Redesigning a nanobody against a Sutterella wadsworthensis glycosyltransferase

The site on this family 4 glycosyltransferase from Sutterella wadsworthensis mixes aliphatic and aromatic side chains with charged ones, across a helix and neighboring strands. The chemical problem is to cover the nonpolar surface without crowding it or stranding polar groups away from water. Structures and binding effects here all come from prediction rather than measurement.

Target sequence: MSKKIILFNTLRRINQFGGMERVMCDLANYLDSKGFDITIVHCDENNNKPAYELSNEVKLVNIYCPDNKVLWNKLKCLSISQYKRHCKRACMHAKELACELKKRSEVCNLADAFICFQPESSYIVRKYISQKNASHYNDT

Starting nanobody: QVQLQESGGGLVQPGGSLRLSCAASGTGGTPILLGWYRQAPGKERELVASILTQSITFYAESVEGRFTISRDNVKNTLYLQMNSLKPEDTAMYYCRDLLSKSWGQGTQVTVSS

Here is the predicted structure of the unmutated complex.
């Protein structure tokens, strides 16, 4: 069976035209072209599509839950100062995000690697989701 | 703005071994997806191997079982261990950060009896 790799980017909406979003899509397309089973996990209240080209074989899993008001409010507070506070508060709300991830067993089961595009994502994966290695891009 | 510098190329007889190194430097973080490409005379550059993690690697069919890609994220260095070298492995070998599309300068490997 092909190895399963999950790309994890839940801090930002998937349709942003950022460098991190381009790198995520380029990585997903490359790994798909090499026969890996690729899933992107994101959190987007509008269920947007990626801004950059993405292979139809790459799976998208949106973990946004309208009933999780705490997670939704965190995502709305993305000014520079709110972003810094958001990073500190992310650990406080990480178990709610992990609960949403665990509801999607195909995301958590049999994944061979997680690539996390934010430090928050890396923390959630290591603590709540999997003992497998997490790697992150441009951890700032 | 990753900068890549290869080393370890040289002349070797068939059946021999070489270990290539690629030092990555720059102001960015650790590159996520690194790889080795090669270009033989008169041919286009081709992917030889790529690495995401030590357990998530890709090899071209022509080198599988003979070449091993690895990385040291503390030293920020990519390696290619080349064993059982054949004359058809003769090429300029390039290190690449596949996501930033940055290339190294290349190191020559010549396999000749």
């Amino acid at each position: 069976m092909s190895k399963k790799i999950i790309l994890f980017n839940t801090l930002r909406r998937i349709n942003q035209f950022g460098g991190m979003e381009r790198v995520m899509c380029d990585l997903a397309n490359y790994l798909d072209s090499k026969g890996f089973d690729i899933t992107i996990v994101h959190c987007d209240e509008n269920n947007n599509k990626p801004a950059y080209e993405l292979s139809n074989e790459v799976k998208l899993v949106n973990i946004y839950c309208p009933d999780n008001k705490v997670l939704w409010n965190k995502l709305k507070c993305l000014s520079i100062s709110q972003y810094k506070r958001h990073c500190k508060r992310a650990c406080m709300h990480a178990k709610e995000l992990a609960c949403e991830l665990k509801k999607r067993s195909e995301v958590c089961n049999l994944a061979d690697a997680f690539i996390c595009f934010q430090p928050e994502s890396s923390y959630i994966v290591r603590k709540y989701i999997s003992q497998k290695n997490a790697s992150h891009y441009n951890d700032t | 703005q990753v900068q890549l510098q290869e080393s370890g190329g040289g002349l070797v007889q068939p059946g021999g071994s070489l270990r290539l190194s690629c030092a990555a430097s720059g102001t960015g973080g650790t590159p996520i997806l690194l790889g080795w490409y090669r270009q033989a005379p008169g041919k286009e550059r081709e992917l030889v191997a790529s690495i995401l993690t030590q357990s998530i690697t890709f090899y071209a069919e022509s080198v599988e079982g003979r070449f091993t890609i690895s990385r040291d994220n503390v030293k920020n260095t990519l390696y290619l261990q080349m064993n059982s070298l054949k004359p058809e492995d003769t090429a300029m070998y390039y290190c690449r950060d596949l996501l930033s599309k940055s290339w190294g300068q290349g190191t020559q490997v010549t396999v000749s009896s």

Numbering runs sequentially along each chain, with no antibody scheme. Every change is to the binder, and each design is made from and compared with the reference, the best design so far.

Design 1. With Ile32Glu and Leu52Phe, predicted association is strongly disfavored relative to the reference. The binder's Ile32, in CDR1, lies against target Tyr137, while Leu52, in CDR2, meets target Ile5, Leu31 and Ile115. No reliable pose emerges for the variant. A charge beside the aromatic ring or extra bulk in the aliphatic patch could be responsible.

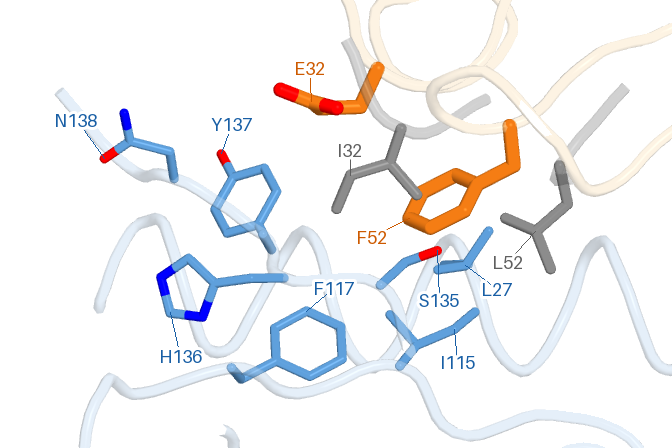
Ile32Glu and Leu52Phe near target Leu27, Ile115, Phe117 and Tyr137, with old side chains gray, new ones orange and target residues blue. Each close-up shows one of several predicted models, with close polar atoms joined by dashes; the text follows the consensus of the predictions, so the two can differ.

Design 2. The Ser55Gln and Leu99Thr changes are predicted to hurt binding badly. In the reference, Ser55 of CDR2 forms a backbone hydrogen bond with target Lys3, and Leu99 of CDR3 rests on target Asp26 and Leu27. The variant's placement is uncertain, but the shorter, more polar threonine may cover the helix poorly.

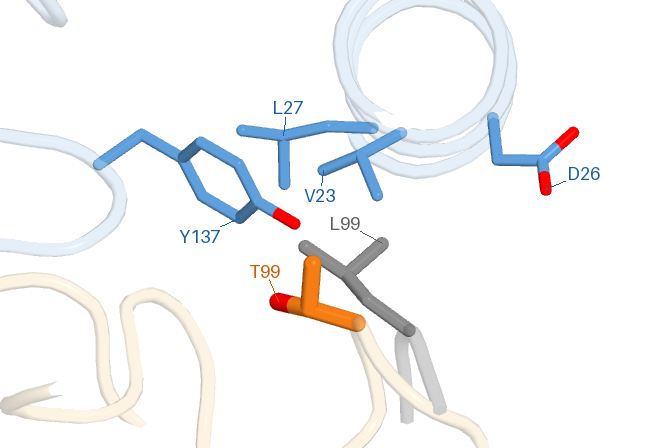
Leu99Thr near target Val23, Asp26, Leu27 and Tyr137.

Design 3. Against the reference, Leu33Lys with Leu52Tyr likely loses on binding by a wide margin. The binder's Leu33, in CDR1, covers target Leu27 and Tyr30, and Leu52 occupies the aliphatic patch. The variant finds no dependable pose. Burying either an ammonium group or a bulky phenol here would plausibly be costly.

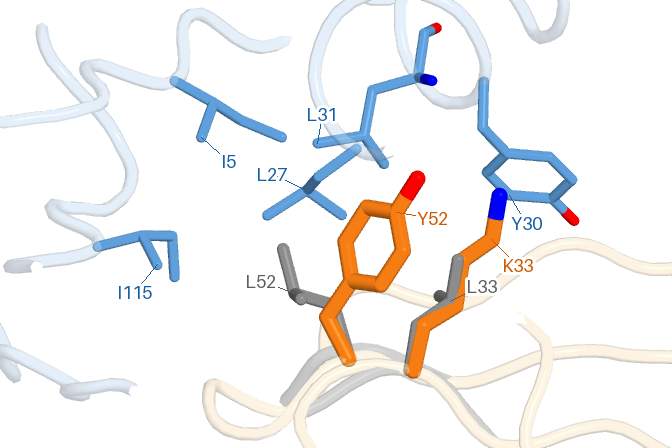
Leu33Lys and Leu52Tyr, overlaid on the reference pose, near target Ile5, Leu27, Tyr30, Leu31 and Ile115.

Design 4. Swapping in Leu33Trp and Phe58Trp is expected to leave a much weaker binder. Phe58, in CDR2, lies along target Lys34, and Leu33 sits against target Leu27 and Tyr30. Both replacements remain hydrophobic, yet the complex is poorly defined. At least one indole may be too large for its surroundings.

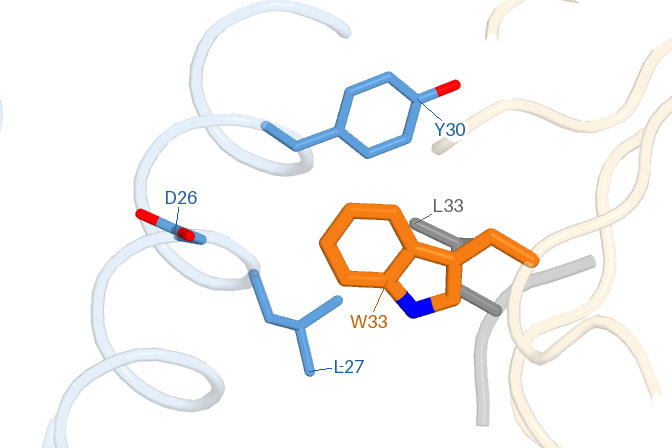
Leu33Trp near target Asp26, Leu27 and Tyr30.

Design 5. For the binder carrying Ser50Thr, Ser55Asn and Ile56Phe, modelled association falls far below the reference. These CDR2 changes affect Ser50's hydrogen bond to target Tyr30, Ser55's backbone bond to target Lys3, and Ile56's fit against target Phe36 and Ala113. Each side chain grows, so crowding is possible, though there is no trustworthy pose to confirm it.

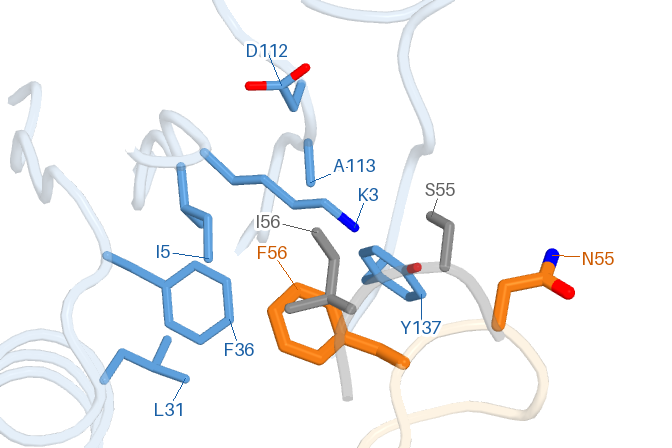
Ser55Asn and Ile56Phe near target Lys3, Ile5, Phe36 and Ala113.

Design 6. Together, Ile56Glu, Phe58Glu and Leu98Tyr sharply reduce predicted binding. The original residues touch target Phe36 and Ala113, Lys34, and Tyr30, respectively, with Leu98 reaching in from CDR3. The variant cannot be placed with confidence. Glutamate might pair with target Lys34, but any such benefit seems outweighed, perhaps by lost nonpolar surface.

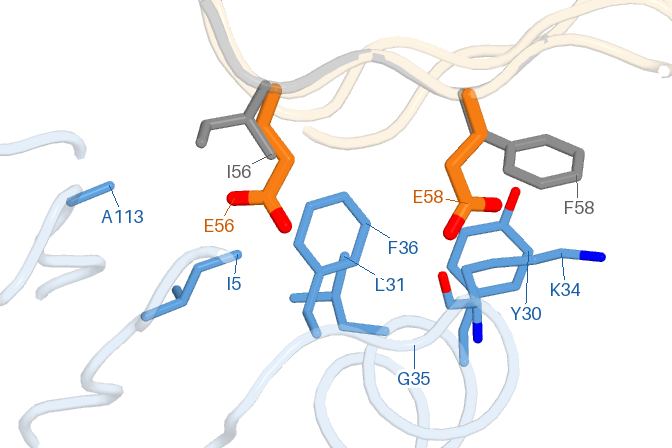
Ile56Glu and Phe58Glu, overlaid on the reference pose, near target Tyr30, Lys34, Phe36 and Ala113.

Design 7. The combination of Leu33Lys, Phe58Trp and Leu99Met likely loses heavily on binding. All replace residues that lie along the target helix between Asp26 and Lys34, and no convincing pose remains. Lysine again supplants the leucine covering target Leu27 and Tyr30, making it a suspect, though its effect is not isolated.

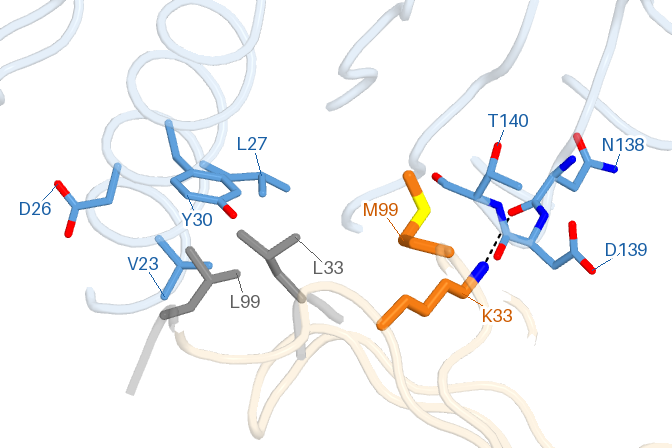
Leu33Lys and Leu99Met near target Val23, Asp26, Leu27 and Tyr30.

Design 8. Introducing Phe58Met and Leu98Phe is predicted to give a far weaker binder. The flat ring beside target Lys34 becomes a flexible chain, while the aliphatic group against target Tyr30 becomes a ring. The new arrangement is unresolved. Since both remain nonpolar, shape probably matters as well as hydrophobicity.

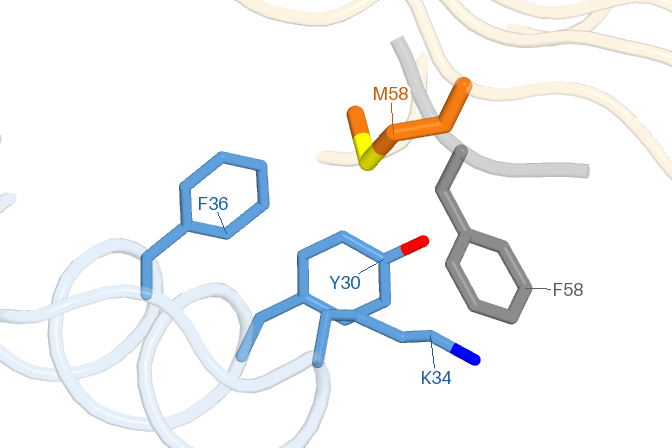
Phe58Met near target Tyr30, Lys34 and Phe36.

Design 9. With Ile32Gly, Phe58Asn and Leu99Pro, computed association is heavily disfavored. The changes strip away side-chain surface that meets target Tyr137, Lys34, Asp26 and Leu27, and the variant has no settled pose. Glycine and proline may also disturb the shapes of CDR1 and CDR3.

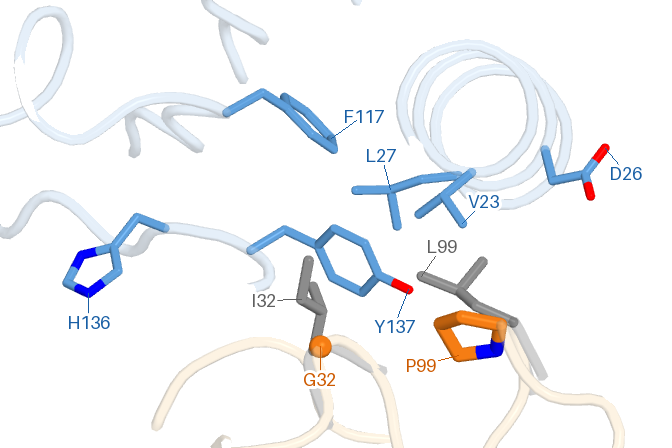
Ile32Gly and Leu99Pro, overlaid on the reference pose, near target Val23, Asp26, Leu27, Phe117 and Tyr137.

Design 10. The Leu33Ile and Leu52Met changes hurt predicted binding. The binder's Ile33 keeps target Tyr30 but loses Leu27, and Met52 keeps target Leu31 and Ile115 but loses Ile5. The binder's Leu99 also trades target Asp26 for Tyr137. Even these conservative replacements seem to leave the nonpolar surface less well covered.

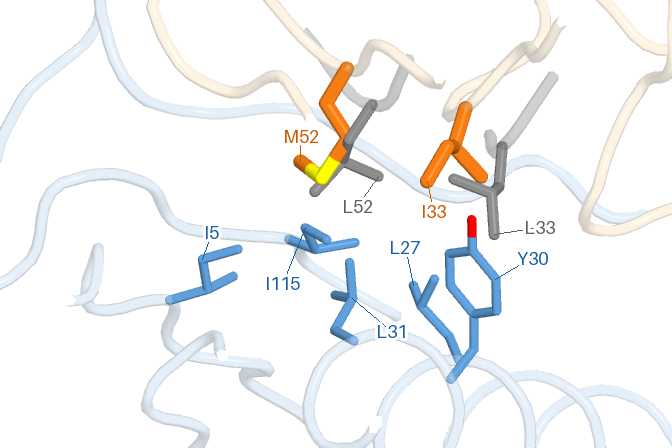
Leu33Ile and Leu52Met near target Ile5, Leu27, Tyr30, Leu31 and Ile115.

Design 11. Against the reference, Leu33Glu with Leu98Glu likely loses by a large margin. Both leucines touch target Tyr30, and Leu33 also covers target Leu27. No credible pose is found. Carboxylates would be expensive to dehydrate here and might be repelled by target Asp26.

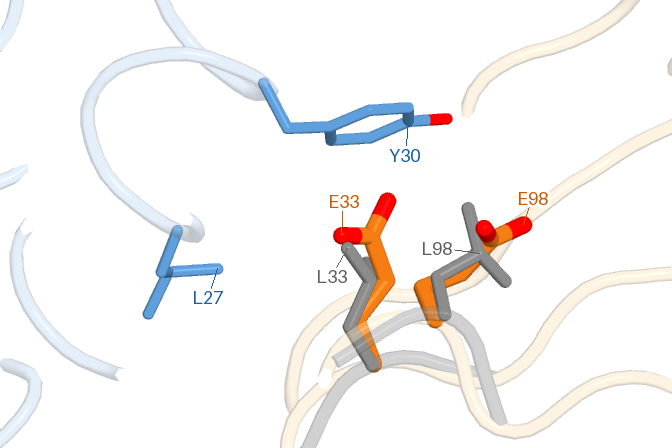
Leu33Glu and Leu98Glu, overlaid on the reference pose, near target Leu27 and Tyr30.

Design 12. Swapping in Gly29Asp, Ser50Leu and Ser55Pro is expected to leave a weaker binder. In CDR1, Asp29 hydrogen-bonds to target Asn138, which glycine only grazes. Leu50 leans on target Tyr30 without serine's hydrogen bond, and Pro55 gives up the bond to target Lys3, finding no lasting partner.

The pose shifts: the binder's Thr53 bonds to target Ser135 and Ile56 reaches target Asp112, but Leu52 leaves target Leu31 and Leu99 leaves target Asp26. The new contacts apparently fail to repay those lost.

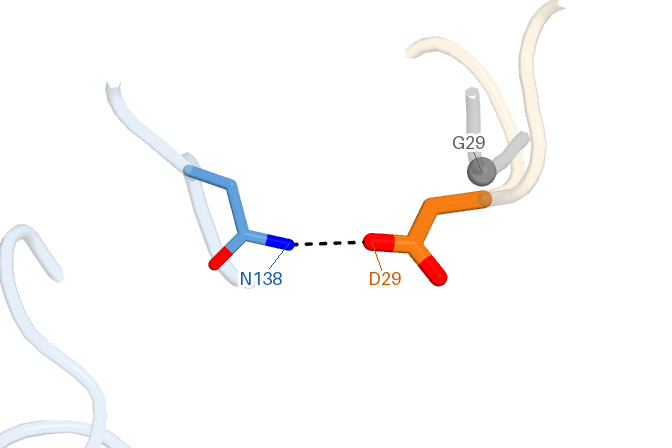
Gly29Asp near target Asn138, with the old binder overlaid on the new pose.

Design 13. For the binder carrying Gly29Leu, Leu52Asn and Ser55Leu, predicted association is far poorer than the reference. Leucines replace small residues beside target Asn138 and Lys3, and an amide now takes the place facing target Ile5, Leu31 and Ile115. The pose is indeterminate, but that patch offers asparagine no side-chain hydrogen-bond partner.

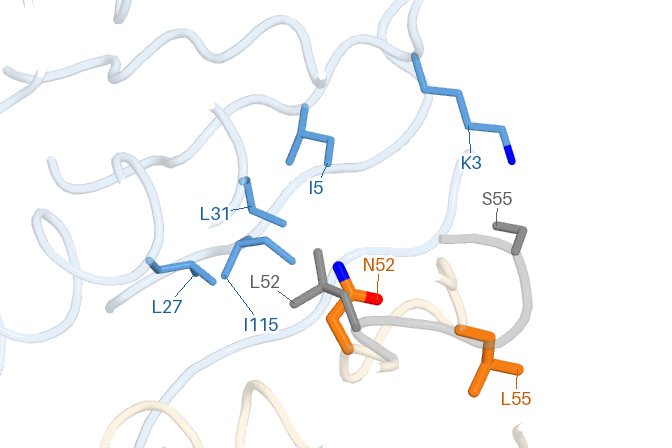
Leu52Asn and Ser55Leu, overlaid on the reference pose, near target Lys3, Ile5, Leu31 and Ile115.

Design 14. The Thr30Pro and Phe58Trp changes help predicted binding. Trp58 lies along target Lys34 as phenylalanine does, offering a broader ring to the lysine's chain. The binder's position 30, in CDR1, makes no persistent contact before or after, though proline may stiffen the loop. Framework Leu47 gains target Tyr30, while Leu99 loses target Asp26.

Neither change can take sole credit, but Trp58 is evidently tolerated, which points toward its companion changes in designs 4 and 7. Pro30 and Trp58 enter the reference.

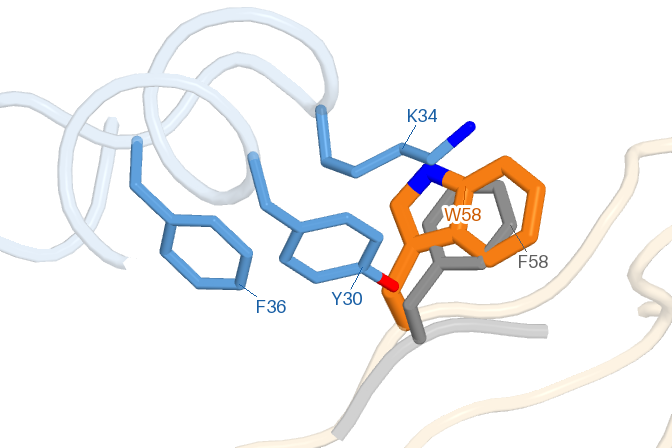
Phe58Trp near target Tyr30, Lys34 and Phe36.

Design 15. Against the reference, Leu52Val with Thr53Leu and Leu98Ile likely wins on binding. Val52 touches target Leu27 in place of Ile5, Leu31 and Ile115. Leu53, in CDR2, settles against target Ser135, which threonine only brushes, and Ile98 retains target Tyr30. The binder's Ile32 gains target Val23, Leu27 and Phe117, while Ile56 loses target Lys3 and Leu99 loses target Val23.

A smaller nonpolar residue at 52 may let CDR1 seat more closely, consistent with the poorer designs bearing phenylalanine, tyrosine, methionine or asparagine there. All three changes carry forward.

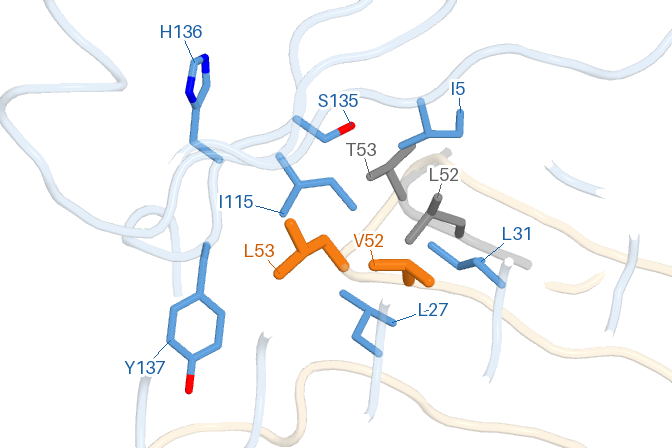
Leu52Val and Thr53Leu near target Leu27, Leu31, Ile115, Ser135 and Tyr137.

Design 16. Swapping in Gln54Glu and Ser100Thr is predicted to give a stronger binder. Neither position 54 in CDR2 nor position 100 in CDR3 holds a stable contact with the target, before or after, so the contacts do not explain the gain. Both changes join the reference.

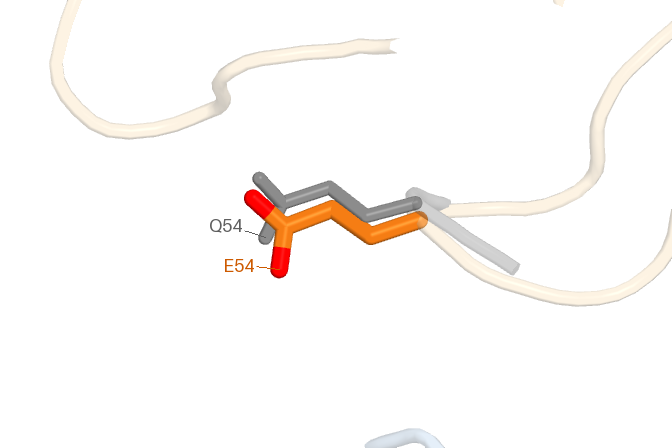
Gln54Glu, with no target residue close enough to be drawn.

Design 17. With Ser55Leu and Ile56Phe, modelled association is strongly disfavored. In the current reference, Ser55 hydrogen-bonds to target Ser135; leucine loses that bond and touches target Asn133 instead. Phe56 keeps target Ile5, Phe36 and Ala113 but exchanges Ile115 for Lys3. The binder's Ile32 loses target Val23 and Phe117, and Val52 loses target Leu27, suggesting that added bulk in CDR2 lifts neighboring residues away.

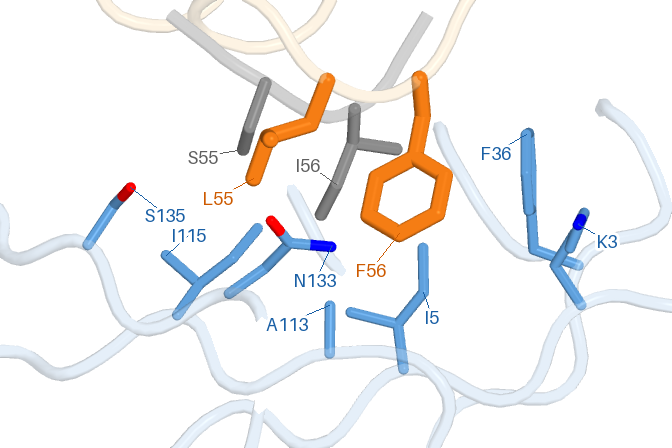
Ser55Leu and Ile56Phe near target Lys3, Ile5, Phe36, Ile115, Asn133 and Ser135.

Design 18. Together, Leu53His, Trp58Tyr and Ile98Tyr greatly hurt predicted binding. Leu53 spans target Ser135, His136 and Tyr137, whereas histidine reaches only Ser135. Tyr58 preserves contact with target Lys34 and Phe36, and Tyr98 with target Tyr30. The binder's Leu47 gains target Lys34, but Ile32 loses target Val23, Leu27 and Phe117. As in design 17, the decline accompanies a less engaged Ile32, which may account for part of it.

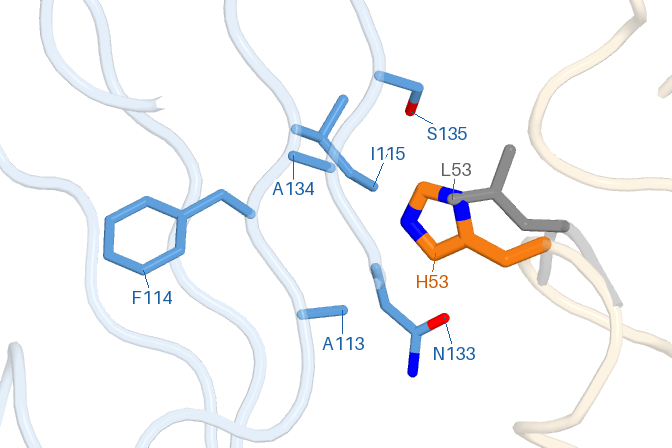
Leu53His near target Ile115, Asn133, Ala134 and Ser135, with the old binder overlaid on the new pose.

Design 16 is the best overall and is predicted to bind far better than the start, with a confidently modelled interface. It carries Thr30Pro, Leu52Val, Thr53Leu, Gln54Glu, Phe58Trp, Leu98Ile and Ser100Thr.

Final sequence: QVQLQESGGGLVQPGGSLRLSCAASGTGGPPILLGWYRQAPGKERELVASIVLESITWYAESVEGRFTISRDNVKNTLYLQMNSLKPEDTAMYYCRDILTKSWGQGTQVTVSS

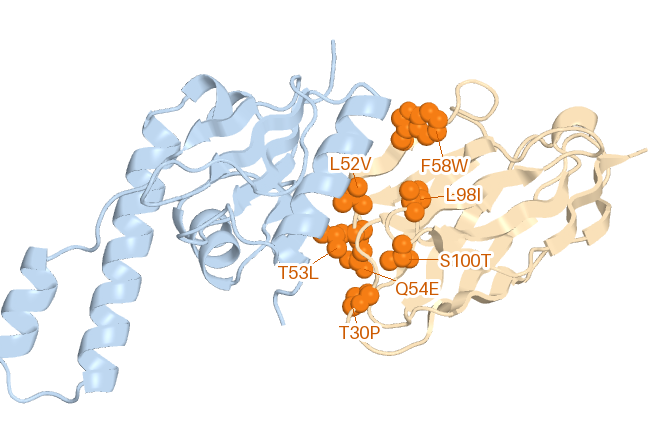
The whole final complex, with the target pale blue, the binder pale orange and side chains that differ from the start as orange spheres.

The predictions favor a closely fitted, mostly aliphatic binder surface, although every design combines changes and individual preferences remain inferences. Along the target helix, Ile32 covers Val23 and Leu27 while also reaching Phe117 and Tyr137. The binder's Leu33, Leu47, Ile98 and Leu99 gather around target Asp26, Leu27 and Tyr30.

In CDR2, the favored pattern is a compact valine at 52 against target Leu27 and Leu31, leucine at 53 along target Ser135 to Tyr137, and isoleucine at 56 against target Ile5, Phe36, Ala113 and Ile115. A broad aromatic at 58 covers target Lys34 and Phe36. Small serines at 50 and 55 supply hydrogen bonds to target Tyr30 and Ser135.

The predictions disfavor designs that put charge at the binder's nonpolar contact positions, large rings at 33, 52, 56 or 98, or replacements for those serines. New contacts appear to be a poor trade when they come with Ile32 withdrawing from the target's hydrophobic surface.